# Side-chain replacements in a nanobody against a phage integrase domain

The surface this nanobody covers is almost entirely helical, a mixture of charged, aromatic and aliphatic side chains. It belongs to the target, a phage integrase N-terminal SAM-like domain-containing protein from Peribacillus.

Target sequence: MLIKDLLKEFSFDLQIKNYSKRTIESYKYNIDQLIMFLDKQHEISDIEDVSSLHIKRFVQYQLEIGNKSNYINTIIKSVRAFYGYLVSEE

Starting nanobody: QVQLQESGGGLVQAGGSLRLSCAASGQSFDDYNMGWFRQAPGKEREFVALILRGGDSTYYADSVQGRFTISRDNAETTVYLQMNSLKPEDTAVYYCAATRGGSRDDSDSYSYWGQGTQVTVSS

Structure prediction before any mutation:
Amino acid sequence: MLIKDLLKEFSFDLQIKNYSKRTIESYKYNIDQLIMFLDKQHEISDIEDVSSLHIKRFVQYQLEIGNKSNYINTIIKSVRAFYGYLVSEE
Amino acid sequence: QVQLQESGGGLVQAGGSLRLSCAASGQSFDDYNMGWFRQAPGKEREFVALILRGGDSTYYADSVQGRFTISRDNAETTVYLQMNSLKPEDTAVYYCAATRGGSRDDSDSYSYWGQGTQVTVSS
């Protein structure tokens, strides 16, 4: 399953749960950064190929490019919400 | 190590269209997400649009959604902003900017900036 297609499903679920457009776009933007990282660094596009180590490396990458801790915490929150959704819908 | 130069600004009547270009020079254009900001007189610089380095993901400010389209051509190292259905409130200096990541709306997240191009929309 392509991660980008699962992100579309997650975005629709947030709409059903009555999240604001701004909040949904923030989640989508943060997960898109993960998708781009997985593609560039690991050539991964399928959710089945993503490990917890890949997520840890993504967070390390965000630190390395100089992002502030407040922003990195927002990304981590978005990634956790996305994976919580994916687990609940298995 | 990216230098950015905008072009394509000018005077246009409300309802009209303009296409802005941002030529990039230097190394590693393909590694950057590219965005447009604008600044009207007496106002803070505000986010307009962002395209991620892969070219498939685009983001827009609410005020321009559906009217503006950002695109990029990595072979030409150029970013475009197609602006349709222009309104007087779109009048501003438009800046091209490059980032590796971070908050899309925060100008501090962008490492390289162009010098700006003026867009003026008359009623």

Numbering runs sequentially along each chain, without an antibody scheme. All structures and binding outcomes here are computed predictions, not measurements.

At the start, the binder's CDR2 loop lies against target Tyr29, Asp32, Met36 and Lys40. CDR3 reaches target Glu25, Tyr29, Gln33, Ile65 and Tyr71, while CDR1 meets Lys40. Each trial alters the binder and is compared with the baseline, the best design up to that point.

## Trial 1: Asp31Arg

Carrying Asp31Arg, the binder is predicted to bind less well than the baseline. Asp31, in CDR1, forms a salt bridge with target Lys40. Arginine reverses the charge, plausibly turning attraction into repulsion, although the variant cannot be placed reliably enough to check. The starting design stays.

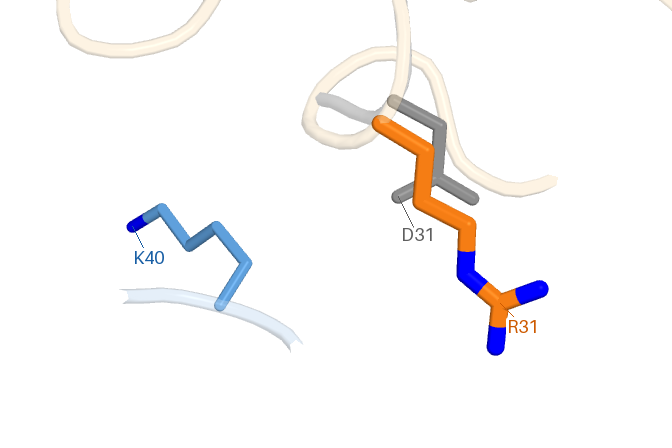
Asp31Arg beside target Lys40, with the old side chain in gray, the new one in orange and target residues in blue. Dashes in these pictures mark polar contacts in a single prediction; some don't hold up in repeat predictions, and the text doesn't count them.

## Trial 2: Tyr59Lys

The sequence containing Tyr59Lys is predicted to bind far more loosely than the baseline. In CDR2, Tyr59 rests against target Tyr29 and hydrogen-bonds to target Asp32. Lysine could in principle pair with that aspartate, but it lacks a flat ring for packing, which may be the greater loss. Its own contacts are uncertain, and tyrosine is kept.

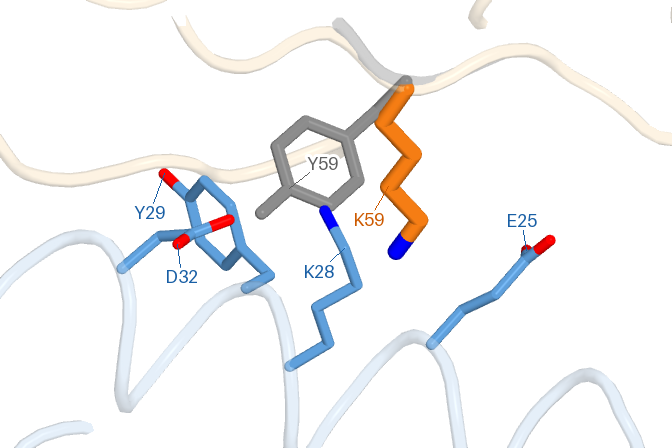
Tyr59Lys laid onto the earlier pose, with target Glu25, Lys28, Tyr29 and Asp32.

## Trial 3: Ser57Lys

Next is the binder carrying Ser57Lys, which is predicted to fall far short of the baseline in binding. Ser57, also in CDR2, hydrogen-bonds to target Asp32. No dependable pose emerges with lysine, so the cause is unclear, but a nearby acid is evidently not enough to make a positive charge useful. Serine stays.

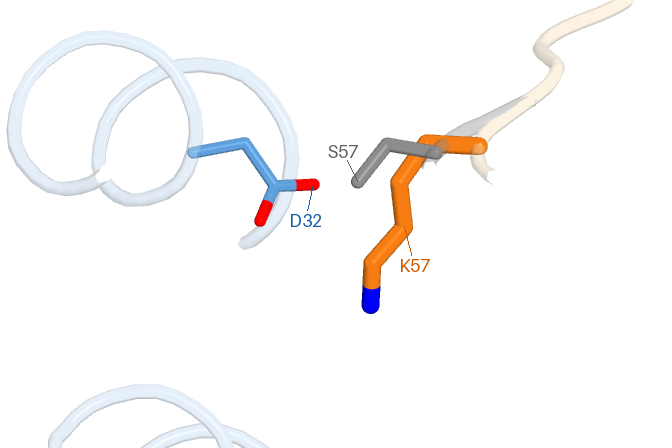
Ser57Lys beside target Asp32.

## Trial 4: Gly102Arg

With Gly102Arg, predicted binding is severely impaired relative to the baseline. This CDR3 glycine hydrogen-bonds through its backbone to target Tyr29, Gln33 and Tyr71. Having no side chain lets a backbone approach closely and adopt unusual angles, and arginine probably interferes with one or both. The variant has no trustworthy placement and is dropped.

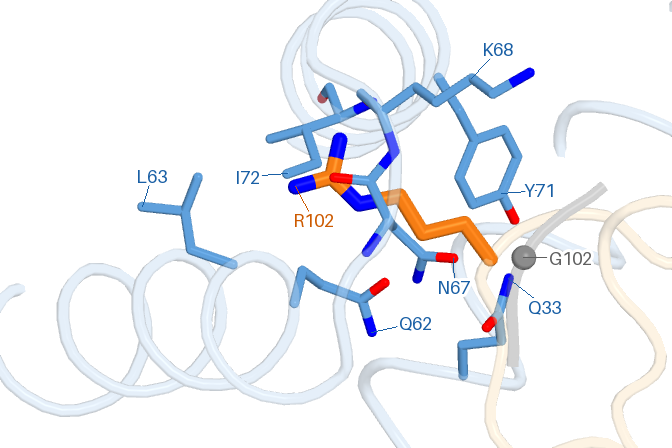
Gly102Arg laid onto the earlier pose, with target residues including Gln33, Asn67 and Tyr71.

## Trial 5: Gly102Leu

The sequence containing Gly102Leu is expected to bind more loosely than the baseline. Leucine is uncharged, yet it too leaves the binder's position in doubt. The difficulty therefore seems to go beyond charge: a bulky side chain may keep this CDR3 backbone from its hydrogen-bonding partners on the target. Glycine remains.

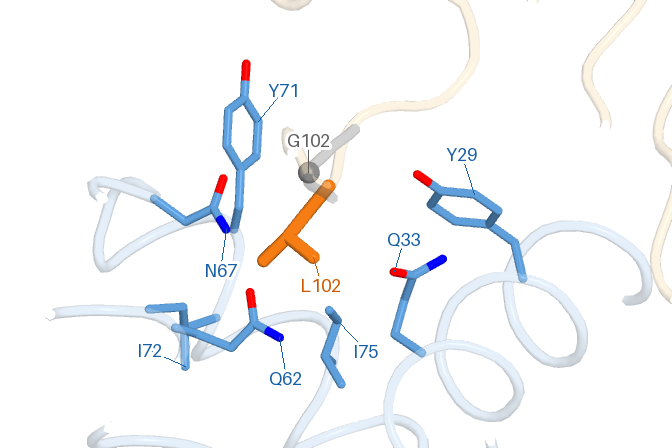
Gly102Leu with target residues including Tyr29, Gln33, Asn67 and Tyr71.

## Trial 6: Leu50Pro

This trial's binder carries Leu50Pro, and its predicted binding is far below the baseline's. Leu50, at the start of CDR2, lies against target Tyr29. Proline shortens that hydrophobic reach, removes a backbone NH and may distort the strand supporting the loop. Without a reliable pose these explanations cannot be separated. Leucine is retained.

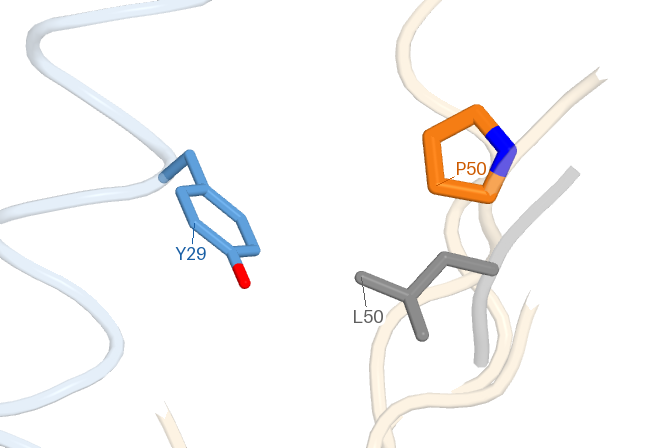
Leu50Pro beside target Tyr29.

## Trial 7: Ser57Phe

Carrying Ser57Phe, the binder is predicted to improve on the baseline in binding. The serine's hydrogen bond to target Asp32 gives way to a ring lying across target Asp32, Ile35 and Met36. Covering that largely hydrophobic patch probably outweighs the lost bond.

There are other losses too: binder Leu52 leaves target Asp32, Gly102 gives up its bond to target Gln33, and Ser103 eases off target Tyr71. One replacement can thus shift contacts in another loop. This design becomes the baseline.

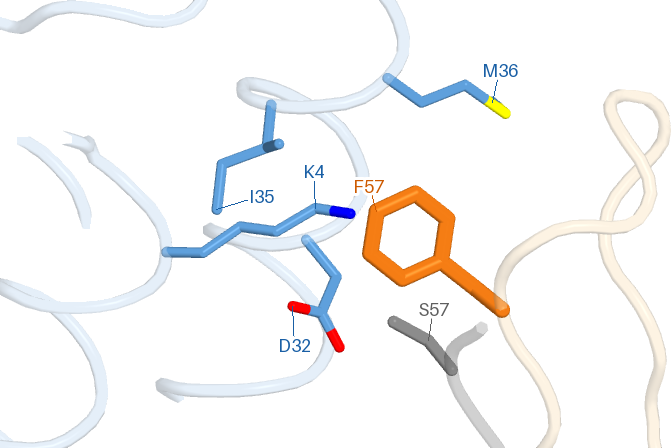
Ser57Phe with target Lys4, Asp32, Ile35 and Met36.

## Trial 8: Arg104Phe

The sequence containing Arg104Phe is predicted to bind more loosely than the baseline. Arg104, in CDR3, both forms a salt bridge with target Glu25 and leans on target Tyr29. Phenylalanine touches the same residues but cannot pair with the charge. A new salt bridge from binder Asp105 to target Arg22 apparently does not compensate, and arginine stays.

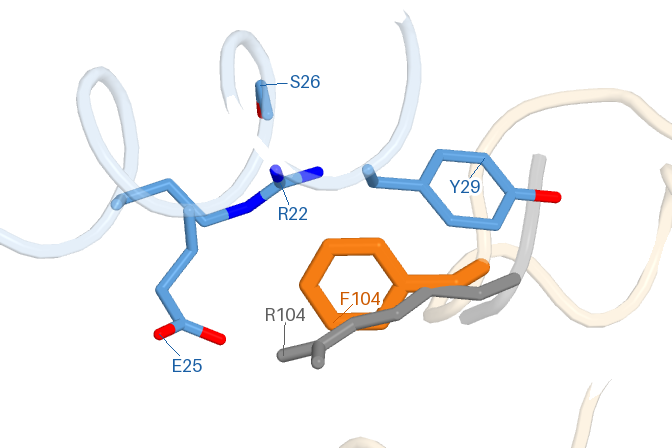
Arg104Phe with target Arg22, Glu25, Ser26 and Tyr29.

## Trial 9: Phe57Gln

Here the binder carries Phe57Gln and is predicted to underperform the baseline by a wide margin. Glutamine still touches target Asp32 but no longer covers Ile35 or Met36. Binder Leu52 also loses its packing on target Met36, and Tyr59 its packing on target Asp32. The ring, which is kept, appears to help seat its CDR2 neighbors.

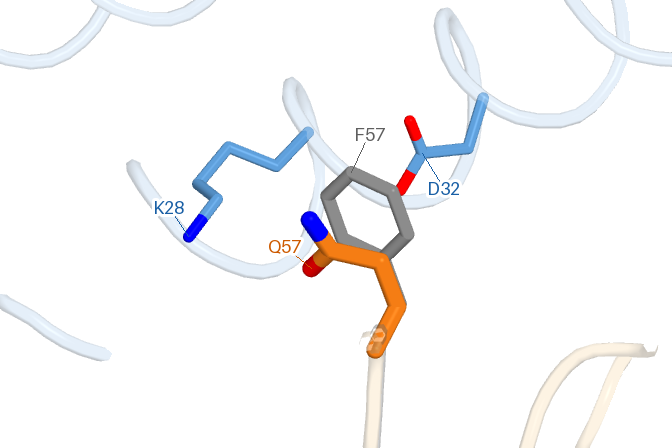
Phe57Gln with target Lys28 and Asp32, the old binder laid onto the new pose.

## Trial 10: Thr99Asn

Carrying Thr99Asn, the binder is essentially unchanged from the baseline in predicted binding. Neither threonine nor asparagine makes lasting contact with the target from this CDR3 position, so exchanging these small polar residues plausibly matters little. The baseline keeps threonine.

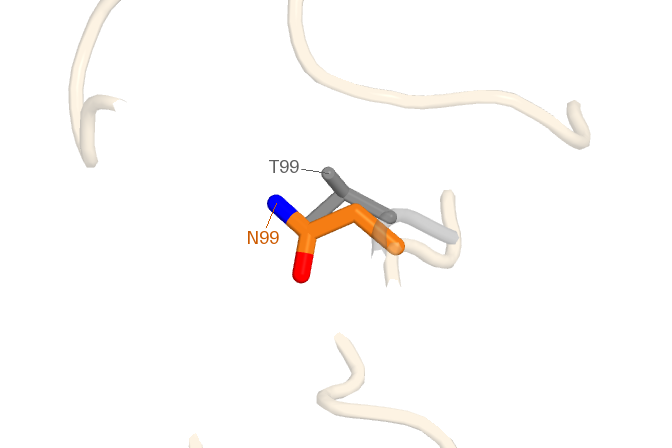
Thr99Asn, with no target residue close enough to be drawn.

## Trial 11: Arg53Trp

The sequence containing Arg53Trp is predicted to bind more tightly than the baseline. In the baseline, CDR2's Arg53 touches target Met36 and hydrogen-bonds to target Tyr61. Tryptophan gives up that bond and rests against target Met36 and Lys40. Its broad ring likely suits the methionine and the lysine's hydrocarbon stem, and removing a positive charge near Lys40 may also help. Trp53 joins Phe57 in the baseline.

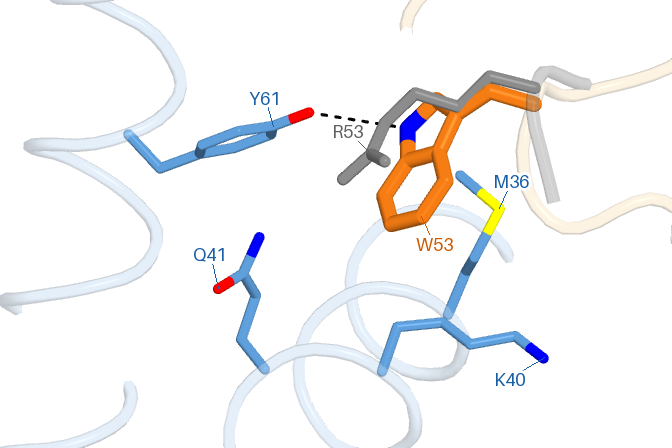
Arg53Trp with target Met36, Lys40, Gln41 and Tyr61.

## Trial 12: Arg100Val

Next comes the binder carrying Arg100Val, whose predicted binding falls far below the baseline's. Both side chains touch target Ile65 from CDR3, so valine might look like a natural fit. However, the backbone hydrogen bond from binder Gly102 to target Asn67, present in the baseline, disappears. The short, branched valine may change how the loop sits. Arginine is retained.

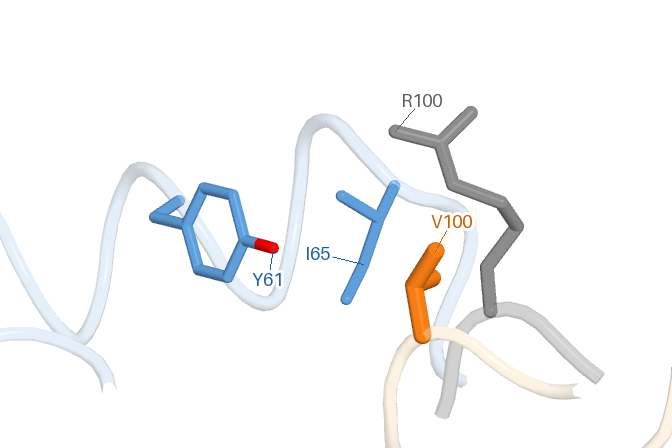
Arg100Val with target Tyr61 and Ile65.

## Trial 13: Gly54Ser/Ser103Tyr

Carrying Gly54Ser/Ser103Tyr, the binder is predicted to bind better than the baseline. In CDR2, Gly54 only grazes target Met36 and Lys40, whereas serine settles against both. In CDR3, Ser103 brushes target Tyr29 and Tyr71, whereas tyrosine packs against Tyr71. Binder Asp56 also gains a salt bridge with target Lys40.

Both replacements seem to fill out loose parts of the interface, but neither is tried alone, so the credit cannot be divided. Both enter the baseline.

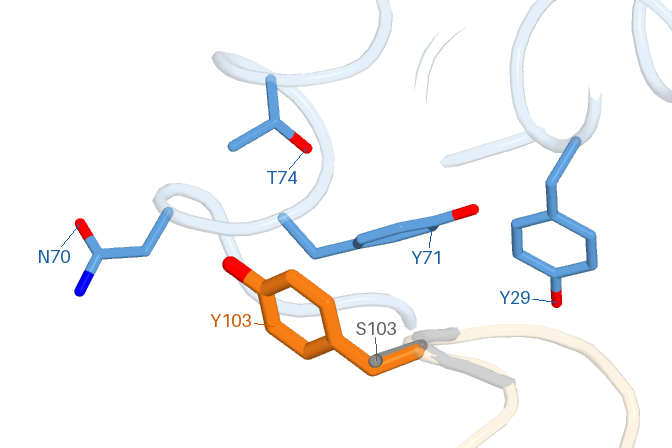
Ser103Tyr with target Tyr29, Asn70, Tyr71 and Thr74.

## Trial 14: Gly102Arg

The sequence containing Gly102Arg, now on the updated baseline, is predicted to bind far more loosely. Here the glycine backbone hydrogen-bonds to target Tyr29 and Asn67, and arginine again yields no credible pose. The glycine's partners have partly changed since trial 4, but the apparent lack of room has not. Glycine stays.

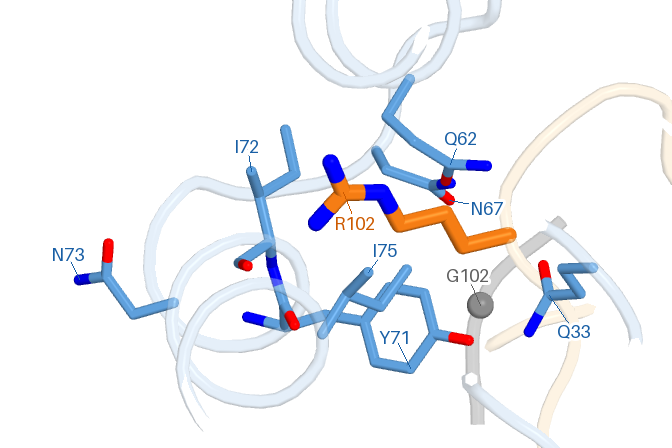
Gly102Arg laid onto the earlier pose, with target residues including Gln33, Asn67 and Tyr71.

## Trial 15: Tyr59Asn

This binder carries Tyr59Asn and is expected to trail the baseline badly in binding. Tyr59 now packs against target Tyr29 and Asp32 while hydrogen-bonding to the latter. Asparagine can donate a hydrogen bond but is much shorter, and its placement is unresolved. Together with the lysine result, this suggests that polarity cannot substitute for the ring's shape and reach. Tyrosine remains.

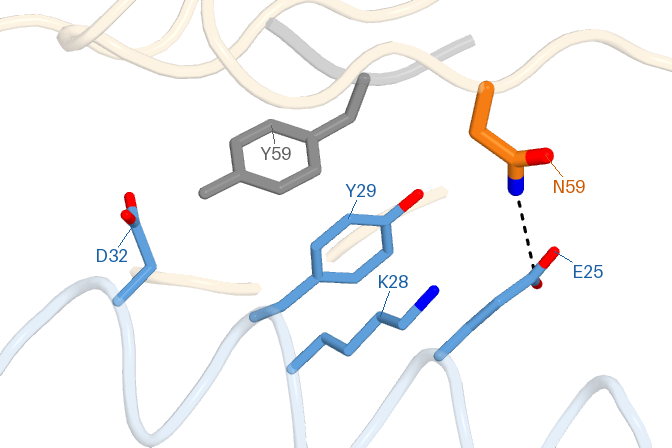
Tyr59Asn with target Glu25, Lys28, Tyr29 and Asp32.

## Trial 16: Phe57Met

With Phe57Met, predicted binding is greatly impaired relative to the baseline. Methionine keeps contact with target Asp32 and Ile35 but misses Met36. Hydrophobicity alone therefore seems insufficient: of the side chains tried here, only the broad, rigid phenylalanine is seen to span the whole patch. It is kept.

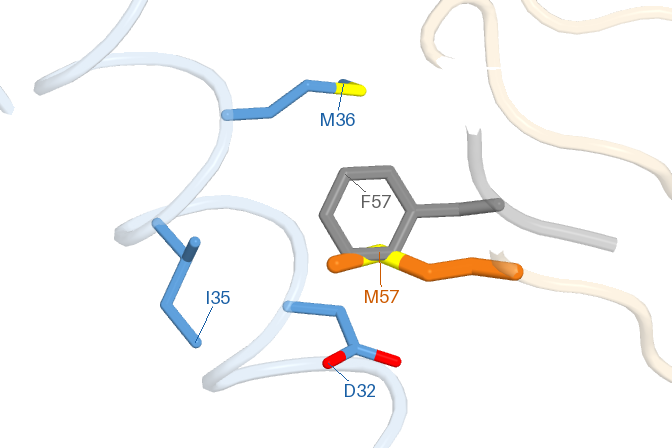
Phe57Met with target Asp32, Ile35 and Met36.

## Trial 17: Asp56Trp/Arg100Met

The sequence containing Asp56Trp/Arg100Met is predicted to bind much more loosely than the baseline. Asp56, in CDR2, pairs with target Lys40, though it also sits near the like-charged target Asp39. Tryptophan removes both attraction and repulsion while adding bulk. In CDR3, methionine replaces the arginine resting on target Ile65. The variant's pose is uncertain, and either replacement or both could be responsible. Neither is kept.

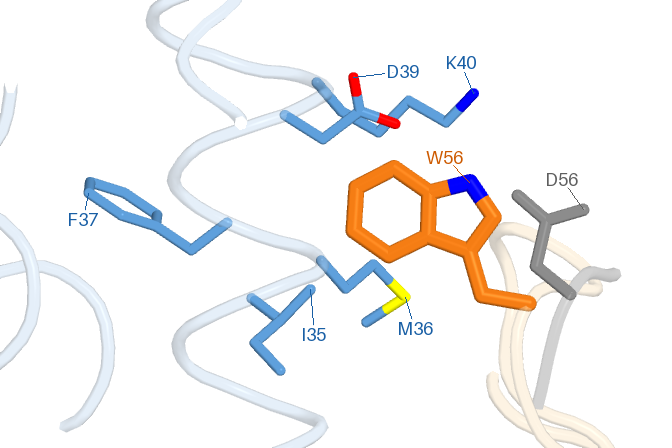
Asp56Trp laid onto the earlier pose, with target residues including Met36, Asp39 and Lys40.

## Trial 18: Leu52Arg

Here the binder carries Leu52Arg and is predicted to underperform the baseline heavily in binding. Leu52, in CDR2, nestles against target Met36, as do binder Trp53, Ser54 and Phe57. A long, charged side chain probably fits poorly in this largely nonpolar cluster, though no reliable pose confirms it. Leucine stays.

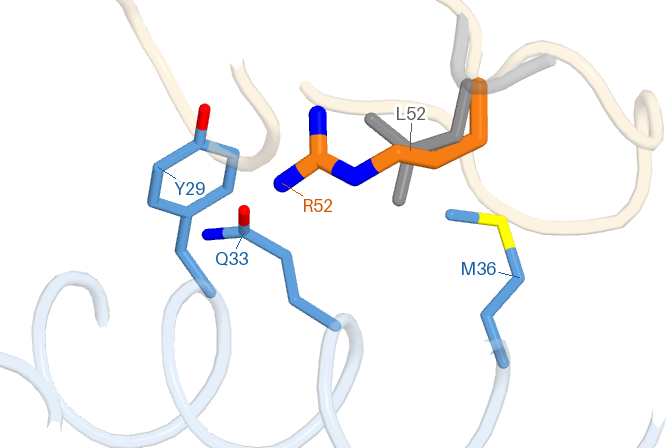
Leu52Arg laid onto the earlier pose, with target Tyr29, Gln33 and Met36.

## The resulting design

The best design overall comes from trial 13 and carries Arg53Trp/Gly54Ser/Ser57Phe/Ser103Tyr. It is predicted to bind far better than the starting nanobody, with a confidently modeled interface.

Final sequence: QVQLQESGGGLVQAGGSLRLSCAASGQSFDDYNMGWFRQAPGKEREFVALILWSGDFTYYADSVQGRFTISRDNAETTVYLQMNSLKPEDTAVYYCAATRGGYRDDSDSYSYWGQGTQVTVSS

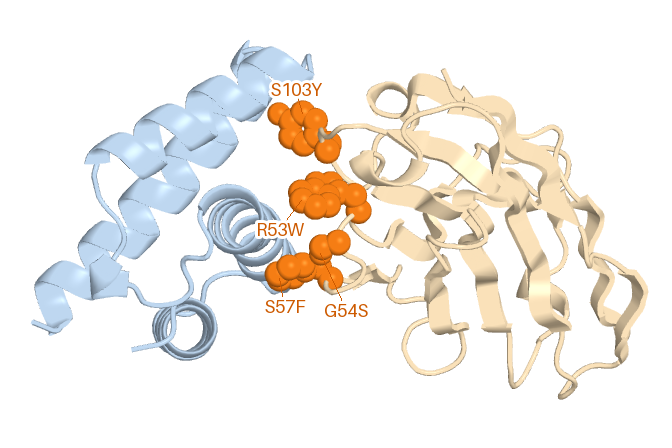
The whole final complex, with the target in pale blue, the binder in pale orange and side chains that differ from the start as orange spheres.

## What this target wants from a binder

The predictions favor close, largely hydrophobic packing by CDR2 around target Met36. Binder Phe57 spans target Asp32, Ile35 and Met36, Trp53 covers Met36 and Lys40, and Leu52 fills in beside them. Around target Tyr29, they favor leucine at binder position 50 and tyrosine at 59, whose hydroxyl also reaches target Asp32.

In CDR3, they favor glycine at 102 for its backbone hydrogen bonds, arginine at 100 against target Ile65, and arginine at 104 to pair with target Glu25. Ser54 and Tyr103 are supported only as a pair.

Charge pairs complete the modeled interface: binder Asp56 with target Lys40, Asp62 with target Lys21, and Asp105 with target Arg22. None is tested alone, and Asp56 and Asp62 also lie near target acids, Asp39 and Glu25 respectively.

The predictions disfavor bulk at binder position 102, proline at 50, valine at 100, the positive charges tried at 31, 52, 57 and 59, and exchanging the ring at 57 or 59 for a flexible or smaller side chain. Aromatic rings are favored where they cover more nonpolar surface, but not at the cost of Arg104's salt bridge.